# Designing a minibinder against a Calditrichota Spx/MgsR protein

The target is an Spx/MgsR family RNA polymerase-binding regulatory protein from Calditrichota.

Target sequence: MVNHGIFSYLDGDKTMLRLYGIPNCDTIRKTKKLLDRHGIPFQFIDVRATPLSPGKLKEISDRLGLMKLINTRGRTYRDLGIKEKSLSDDQLLDILQQNQAMIKRPLLENNNNYFIGYDEQGLLDFARLV

Starting minibinder, 74 residues: MSAEEELLYQAARALMSEAEDQDEKQAVIQLRQDAAEEIKRAGKAKDERFVRRAIRRMRRKYRRFRRRKRRRRQ

Predicted complex (target, then binder):
């Protein structure tokens, strides 16, 4: 059993890892399980309930690259026909803003640093180093 | 976490504080993983001297990456 008092004080610090995604997603369940197993506290944010603001989405896009943010293997991407269209980055961002389930999962944030995609050791290193 | 694993994370964390953009931060992550794999494959996880040598190689690789990347921006 973890010492409640010591971890409570540490958990009260500002450096809470955030995990963005969809709660019914297998990748998100797997990520939560990984973080829990390694004792890493995090806040889950459901992007359908609490969508990323346009400014936040643009910031993430600028940091990671817009196409790295988009789940191109999903049904939403195919149904919108994005590959067949000559869309500007602004148009793509607007589409992503309106369809945030299309954001690639998992997306982690700590102190304006971001990590995207499932890579078990990468996720753990991001959580531990950033 | 072992004392030797902690040394590697401390060294990586120091490099992370020097990193200025996402590419540099990703490089630190990859280099720590490479160093950890090197130590594991050598069977030297409890050999502090070997671990510190792996850390020096990690730092050298990071600084080379950073120097080459920043030169391209000119």
């Amino acid at each position: 059993m973890v010492n409640h008092g010591i971890f409570s004080y540490l958990d009260g610090d500002k450096t809470m890892l955030r995990l963005y995604g969809i709660p019914n997603c297998d990748t998100i369940r797997k990520t939560k399980k990984l973080l829990d197993r390694h004792g890493i506290p995090f806040q889950f944010i459901d992007v359908r309930a609490t969508p990323l603001s346009p400014g936040k989405l643009k910031e993430i896009s600028d940091r990671l690259g817009l196409m790295k943010l988009i789940n191109t293997r999903g049904r939403t991407y195919r149904d919108l026909g994005i590959k067949e269209k000559s869309l500007s980055d602004d148009q793509l961002l607007d589409i992503l803003q309106q369809n945030q389930a299309m954001i690639k999962r998992p997306l982690l944030e700590n102190n304006n640093n971001y990590f995207i995609g499932y890579d078990e050791q990468g996720l753990l290193d991001f959580a531990r180093l950033v | 976490m072992s004392a030797e694993e902690e040394l590697l994370y401390q060294a990586a964390r120091a490099l992370m504080s020097e990193a200025e953009d996402q590419d540099e931060k990703q490089a630190v992550i990859q280099l720590r993983q490479d160093a950890a794999e090197e130590i594991k494959r050598a069977g030297k996880a409890k050999d502090e001297r070997f671990v510190r040598r792996a850390i020096r190689r990690m730092r050298r690789k990071y600084r080379r990456f950073r120097r080459r990347k920043r030169r391209r921006r000119q």

All structures and binding outcomes here are computed, and none has been checked by experiment.

## Binder helices 1 and 2

Step 1 changes binder alanine 12 to glutamate, in helix 1. The parent, meaning the best design so far, is the starting sequence, which has no reliable placement on the target and so no contacts to assign to Ala12. Predicted affinity decreases. The variant cannot be placed reliably either, leaving no structural explanation.

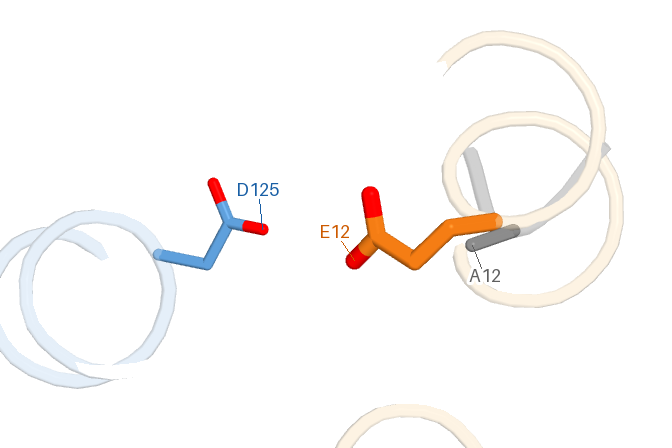
Alanine 12 to glutamate near target Asp125, with the old side chain in gray, the new one in orange and target residues in blue. The close-ups each come from a single predicted structure, whose polar contacts are dashed; a bond that most other predictions lack is treated as absent in the text.

Step 2 changes arginine 32 to tyrosine, in binder helix 2, where the arginine likewise has no known partners. Predicted binding is about the same, and the parent stays. This variant does settle on the target, with Tyr32 hydrogen bonding to target Asp125 and lying against both it and Leu129. Tyrosine's ring and hydroxyl plausibly suit such a mixed surface, but these contacts bring no overall gain.

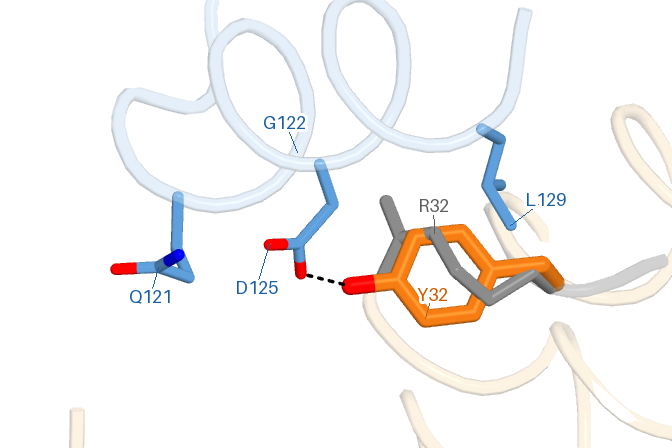
Arginine 32 to tyrosine, superimposed, with target Gln121, Gly122, Asp125 and Leu129.

In step 3 the change is alanine 12 to histidine, again with no defined contacts beforehand. The computed effect is neutral, so alanine remains. The binder's position is still uncertain, and no interaction can be assigned to the histidine.

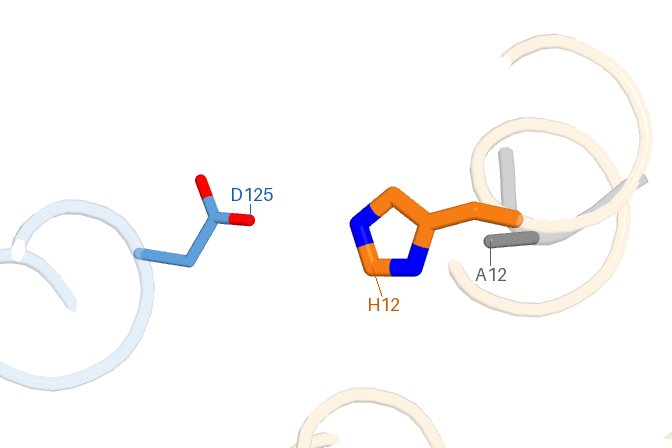
Alanine 12 to histidine, superimposed, beside target Asp125.

Step 4 takes isoleucine 29 to arginine, in helix 2 of the same unplaced parent. The change is computed to be unfavorable. A long, charged side chain replaces a hydrophobic one, but without a trustworthy complex for either design the cause is unclear.

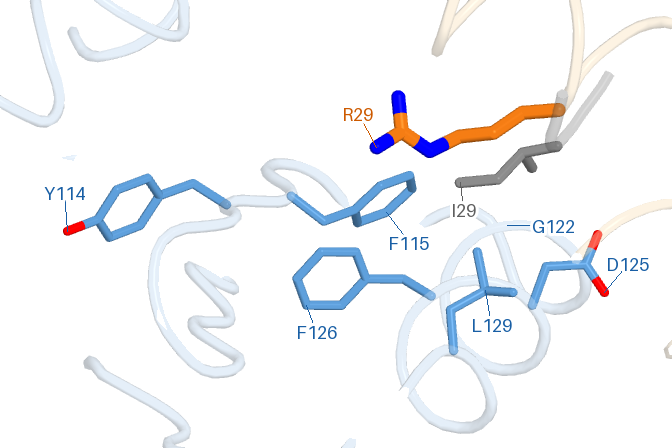
Isoleucine 29 to arginine among target Tyr114, Phe115, Asp125, Phe126 and Leu129.

Step 5 changes lysine 25 to asparagine, one turn earlier in helix 2, where the lysine's contacts are also unknown. Predicted binding is weaker. The shorter, neutral side chain yields no dependable binding mode from which to read a reason.

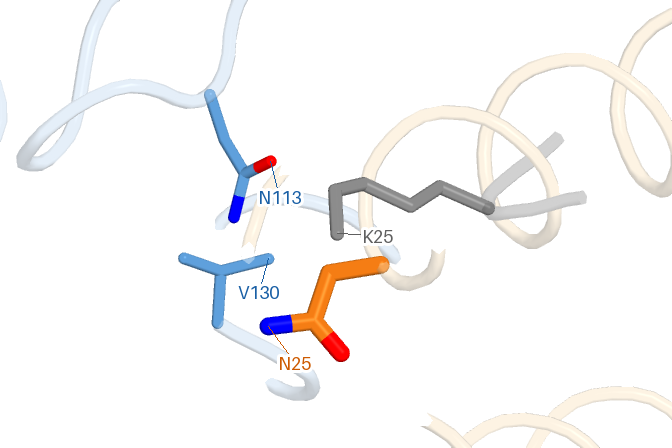
Lysine 25 to asparagine, with target Asn113 and Val130.

Step 6 changes alanine 36 to arginine, farther along helix 2, at another position without established contacts. Predicted affinity increases greatly, and this design becomes the parent. The binder now has a well-defined position, with Arg36 forming a salt bridge to target Asp119, in a loop, and resting against Gln121 in the helix that follows. Arginine probably anchors helix 2 by reaching a carboxylate that alanine has neither the length nor the charge to engage.

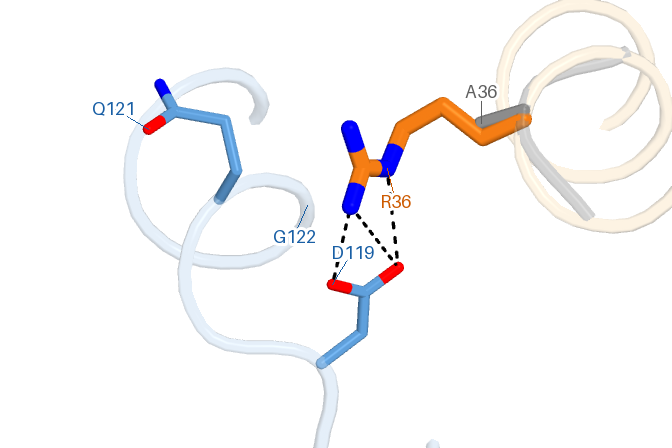
Alanine 36 to arginine, superimposed, with target Asp119, Gln121 and Gly122.

## The patch at target Phe126, Leu129 and Val130

Step 7 changes isoleucine 29 to glutamate. In the new parent, Ile29 sits against target Asn113, Phe126 and Val130. Predicted binding is much weaker, and the complex is no longer well defined. The likely cause is the cost of burying a carboxylate against a mostly nonpolar patch.

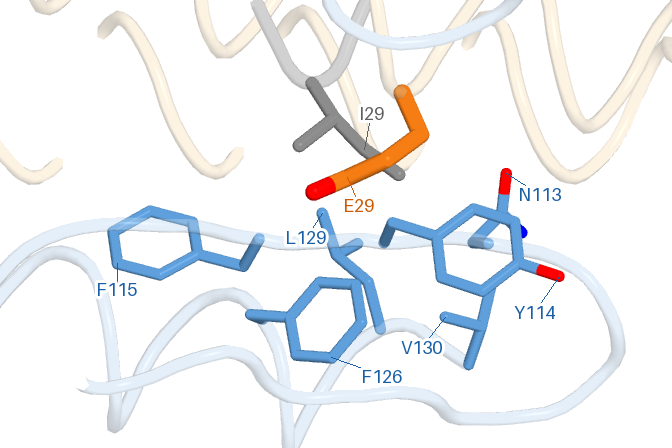
Isoleucine 29 to glutamate among target Asn113, Phe115, Phe126, Leu129 and Val130.

Step 8 takes alanine 12 to tryptophan, where the alanine only grazes target Leu129. Predicted affinity decreases. Trp12 lies on target Asp125 and Leu129, while binder Ile29 gains contact with Leu129 and binder Gln33 gains a hydrogen bond to the backbone of target Ile116. However, binder Tyr9 comes off target Arg128 and Leu129, and binder Gln26 loses its hydrogen bond to target Asn113. The bulky indole seems to make its contacts at the expense of more useful ones.

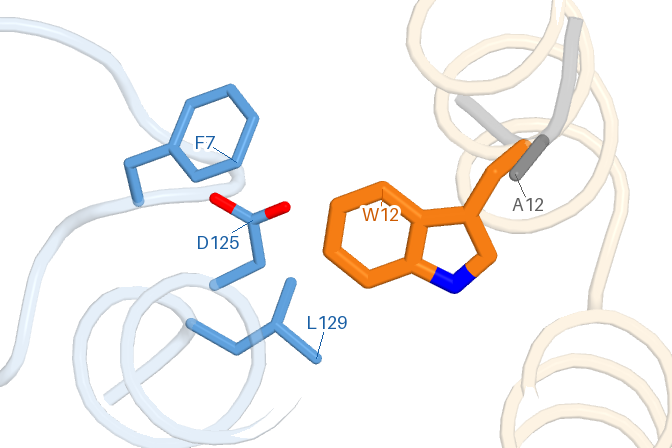
Alanine 12 to tryptophan, with target Phe7, Asp125 and Leu129.

In step 9 the change is isoleucine 29 to methionine, at the contact with target Asn113, Phe126 and Val130. It is computed to be unfavorable. Met29 keeps Phe126 and Val130 and trades Asn113 for Phe115, and binder Arg13 gains packing against target Leu129. Meanwhile binder Gln22 loses a hydrogen bond to target Asn113, and binder Gln30 and Arg36 lose their packing against target Leu64 and Gln121, respectively. Hydrophobicity alone is apparently not enough, and the branched shape of isoleucine may seat helix 2 better.

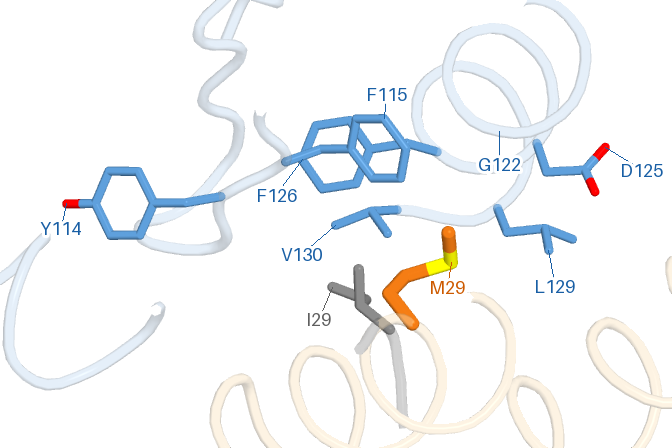
Isoleucine 29 to methionine among target Phe115, Phe126, Leu129 and Val130.

## Binder helix 2 at target Asn113 and Asp119

Step 10 changes glutamine 26 to glutamate. Gln26 lies against target Arg63 and Tyr114, and hydrogen bonds to Asn113 and the Tyr114 backbone in a target strand. Predicted affinity decreases sharply, and the binder loses its defined position. Glutamate has nearly the same shape but lacks the amide's hydrogen bond donor, which suggests that bonding to the strand matters more than a possible charge pair with Arg63.

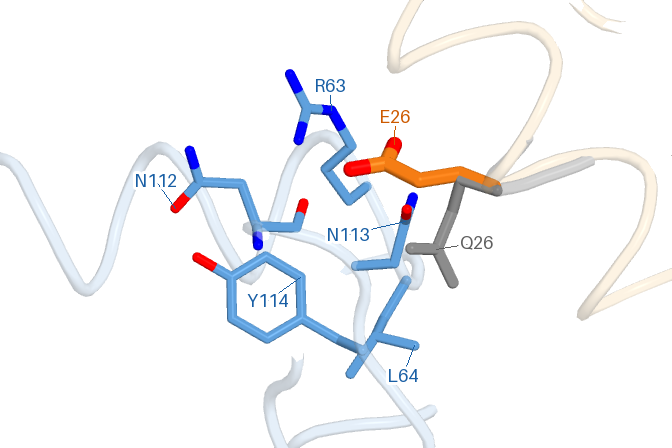
Glutamine 26 to glutamate, superimposed, with target Arg63, Asn113 and Tyr114.

Step 11 changes arginine 36 to lysine, replacing the residue that pairs with target Asp119 and leans on Gln121. Predicted binding is weaker, with no reliable placement for the variant. Since the positive charge is retained, the position probably depends on arginine's longer reach or its flat guanidinium group, which can engage both oxygens of a carboxylate.

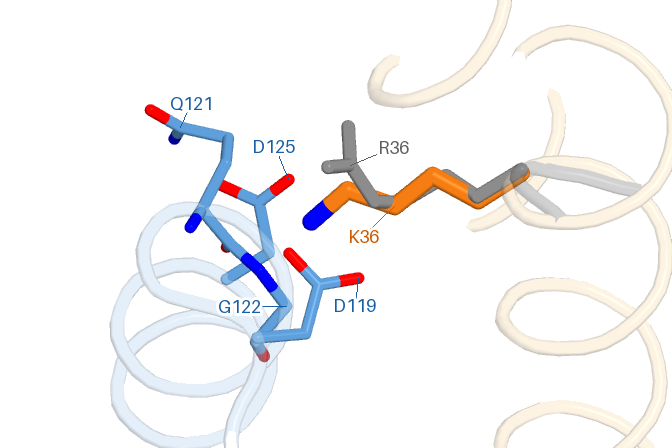
Arginine 36 to lysine, superimposed, with target Asp119, Gln121, Gly122 and Asp125.

Step 12 takes arginine 36 to isoleucine, starting from the same Asp119 and Gln121 contacts. The change is computed to be strongly unfavorable, and the binding mode becomes uncertain. A short, nonpolar side chain cannot form the salt bridge, which likely accounts for much of the loss.

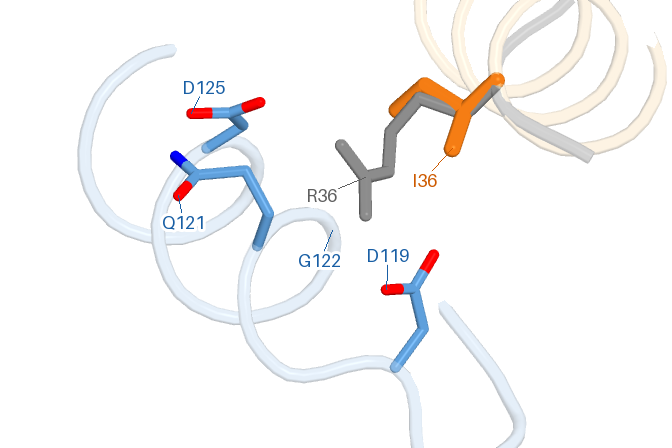
Arginine 36 to isoleucine beside target Asp119, Gln121, Gly122 and Asp125.

Step 13 changes arginine 36 to aspartate, reversing the charge that meets target Asp119. Predicted affinity decreases, and the binder cannot be placed with confidence. Repulsion between the carboxylates is plausible, but aspartate costs less than isoleucine does, so charge alone does not explain the size of these losses.

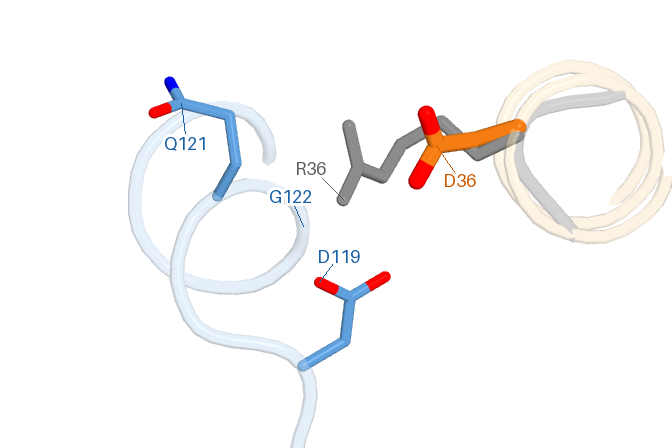
Arginine 36 to aspartate, superimposed, with target Asp119, Gln121 and Gly122.

In step 14 the change is arginine 36 to methionine, again at the contact with target Asp119 and Gln121. Predicted binding is far weaker, and no dependable complex emerges. Methionine is long and flexible but uncharged, so length without the polar tip appears insufficient.

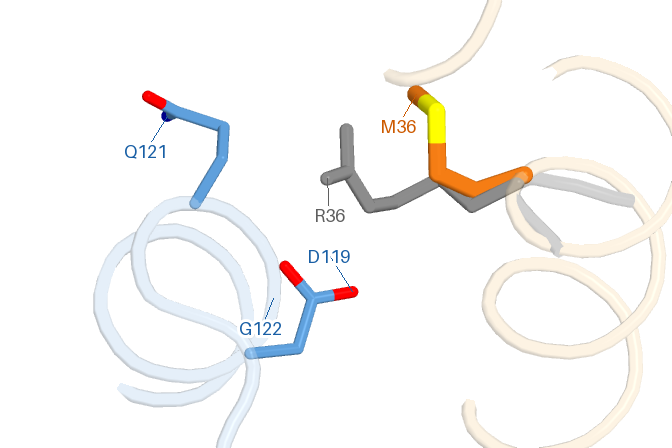
Arginine 36 to methionine, superimposed, with target Asp119, Gln121 and Gly122.

Step 15 changes glutamine 26 to threonine, where the glutamine touches target Arg63 and bonds to Asn113 and the Tyr114 backbone. Predicted affinity decreases steeply, leaving the binder's position unresolved. Threonine can donate a hydrogen bond but is probably too short to reach the strand. Taken with step 10, this points to a need for both glutamine's length and its amide.

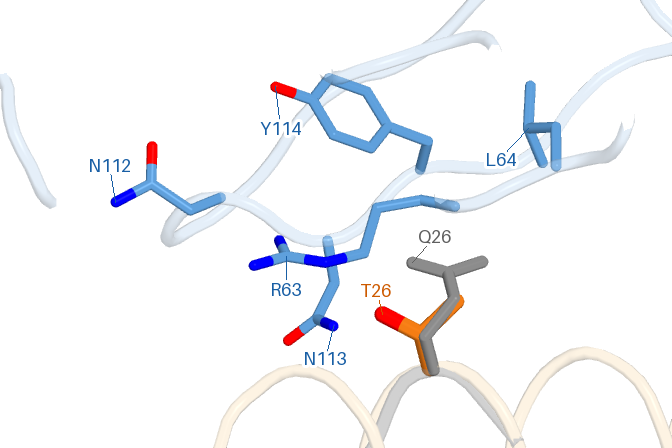
Glutamine 26 to threonine, superimposed, with target Arg63, Asn113 and Tyr114.

## Around the target's C-terminal helix

Step 16 changes methionine 16 to leucine, in binder helix 1, where Met16 lightly brushes target Leu129 and Val130. Predicted binding is essentially unchanged, and the parent keeps methionine. Leu16 packs against Leu129, as binder Arg13 now does too. Either nonpolar side chain seems adequate at this edge of the patch.

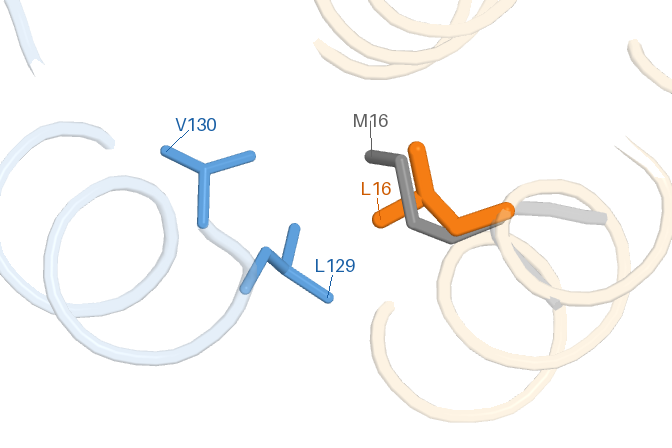
Methionine 16 to leucine, with target Leu129 and Val130.

Step 17 takes arginine 13 to lysine, at a helix 1 position in marginal contact with target Leu129. The change is computed to be favorable, and the new parent carries Lys13 together with Arg36. Lys13 has the same charge and the same faint contact with Leu129, so the contacts do not explain the gain.

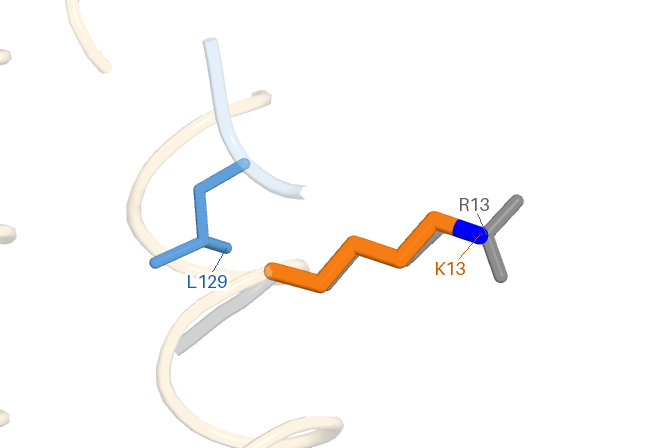
Arginine 13 to lysine beside target Leu129.

Step 18 changes arginine 36 to methionine in the Lys13 parent, where Arg36 lies against target Asp119 and Gln121 and forms the salt bridge to Asp119. Predicted affinity decreases greatly. As in step 14, the complex becomes poorly defined, suggesting that the binder still depends on this charge pair.

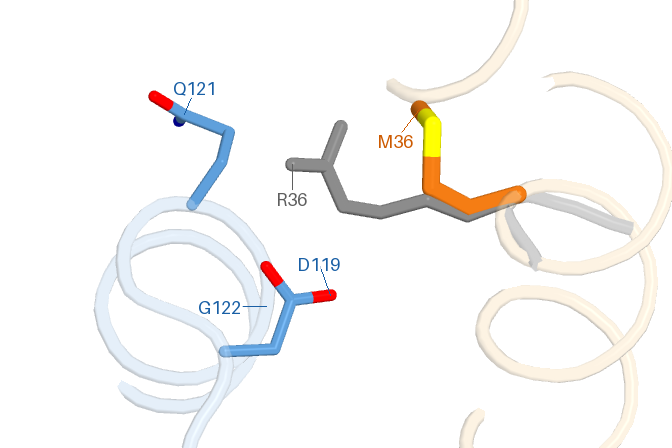
Arginine 36 to methionine, superimposed, near target Asp119, Gln121 and Gly122.

Step 19 changes methionine 1 to glutamine, in the binder's N-terminal loop, where Met1 rests against target Gln121. Predicted binding is stronger, and the change is kept. Gln1 preserves that packing and adds hydrogen bonds to target Gln121 and Arg128. An amide of similar length probably suits these polar neighbors better than methionine's thioether.

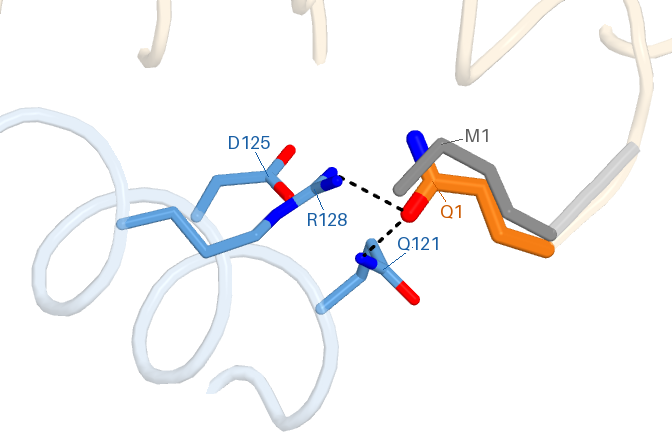
Methionine 1 to glutamine, with target Gln121, Asp125 and Arg128.

## The whole interface

The best design combines alanine 36 to arginine, arginine 13 to lysine and methionine 1 to glutamine. Its predicted binding is far stronger than that of the starting design, and its interface is modelled with confidence.

Final sequence: QSAEEELLYQAAKALMSEAEDQDEKQAVIQLRQDAREEIKRAGKAKDERFVRRAIRRMRRKYRRFRRRKRRRRQ

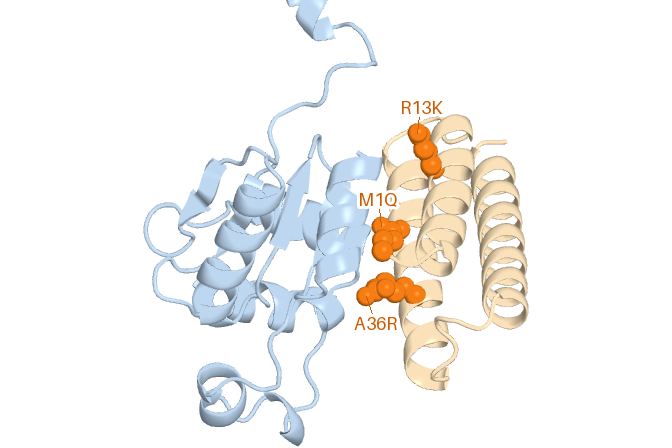
The final complex, with the target in pale blue, the binder in pale orange and the side chains that differ from the start as orange spheres.

## What the target wants from a binder

The predictions favor a binder whose helix 2 presents three particular side chains. Position 36 calls for arginine to pair with target Asp119. Position 26 calls for glutamine to hydrogen bond with target Asn113 and the Tyr114 backbone. Between them, position 29 does best, among the residues tried, with the branched, nonpolar isoleucine against target Asn113 and Phe126.

Polar contacts surround this core in the final model. Binder Asp23 and Asp34 pair with target Arg63 and Lys68, respectively, and binder Glu6, Arg32 and Lys40 with target Arg128, Asp125 and Asp119. Binder Gln22 bonds to target Asn113 and the Asn111 backbone, binder Gln30 lies on target Leu64, and binder Gln33 meets target Phe115 and Asp119. None of these is varied in a well-placed parent, so their individual worth is unknown.

Along the target's C-terminal helix, binder Tyr9, Ala12 and Met16 cover Leu129. Here the predictions prefer alanine to tryptophan at position 12 and accept methionine or leucine at 16. They also favor a hydrogen-bonding glutamine at position 1 and, for no evident structural reason, lysine over arginine at 13.

The predictions argue against a charge at position 29, a large ring at 12 that disturbs neighboring contacts, and every tested replacement of Gln26 or Arg36. Even close substitutes, such as glutamate at 26, methionine at 29 and lysine at 36, weaken predicted binding.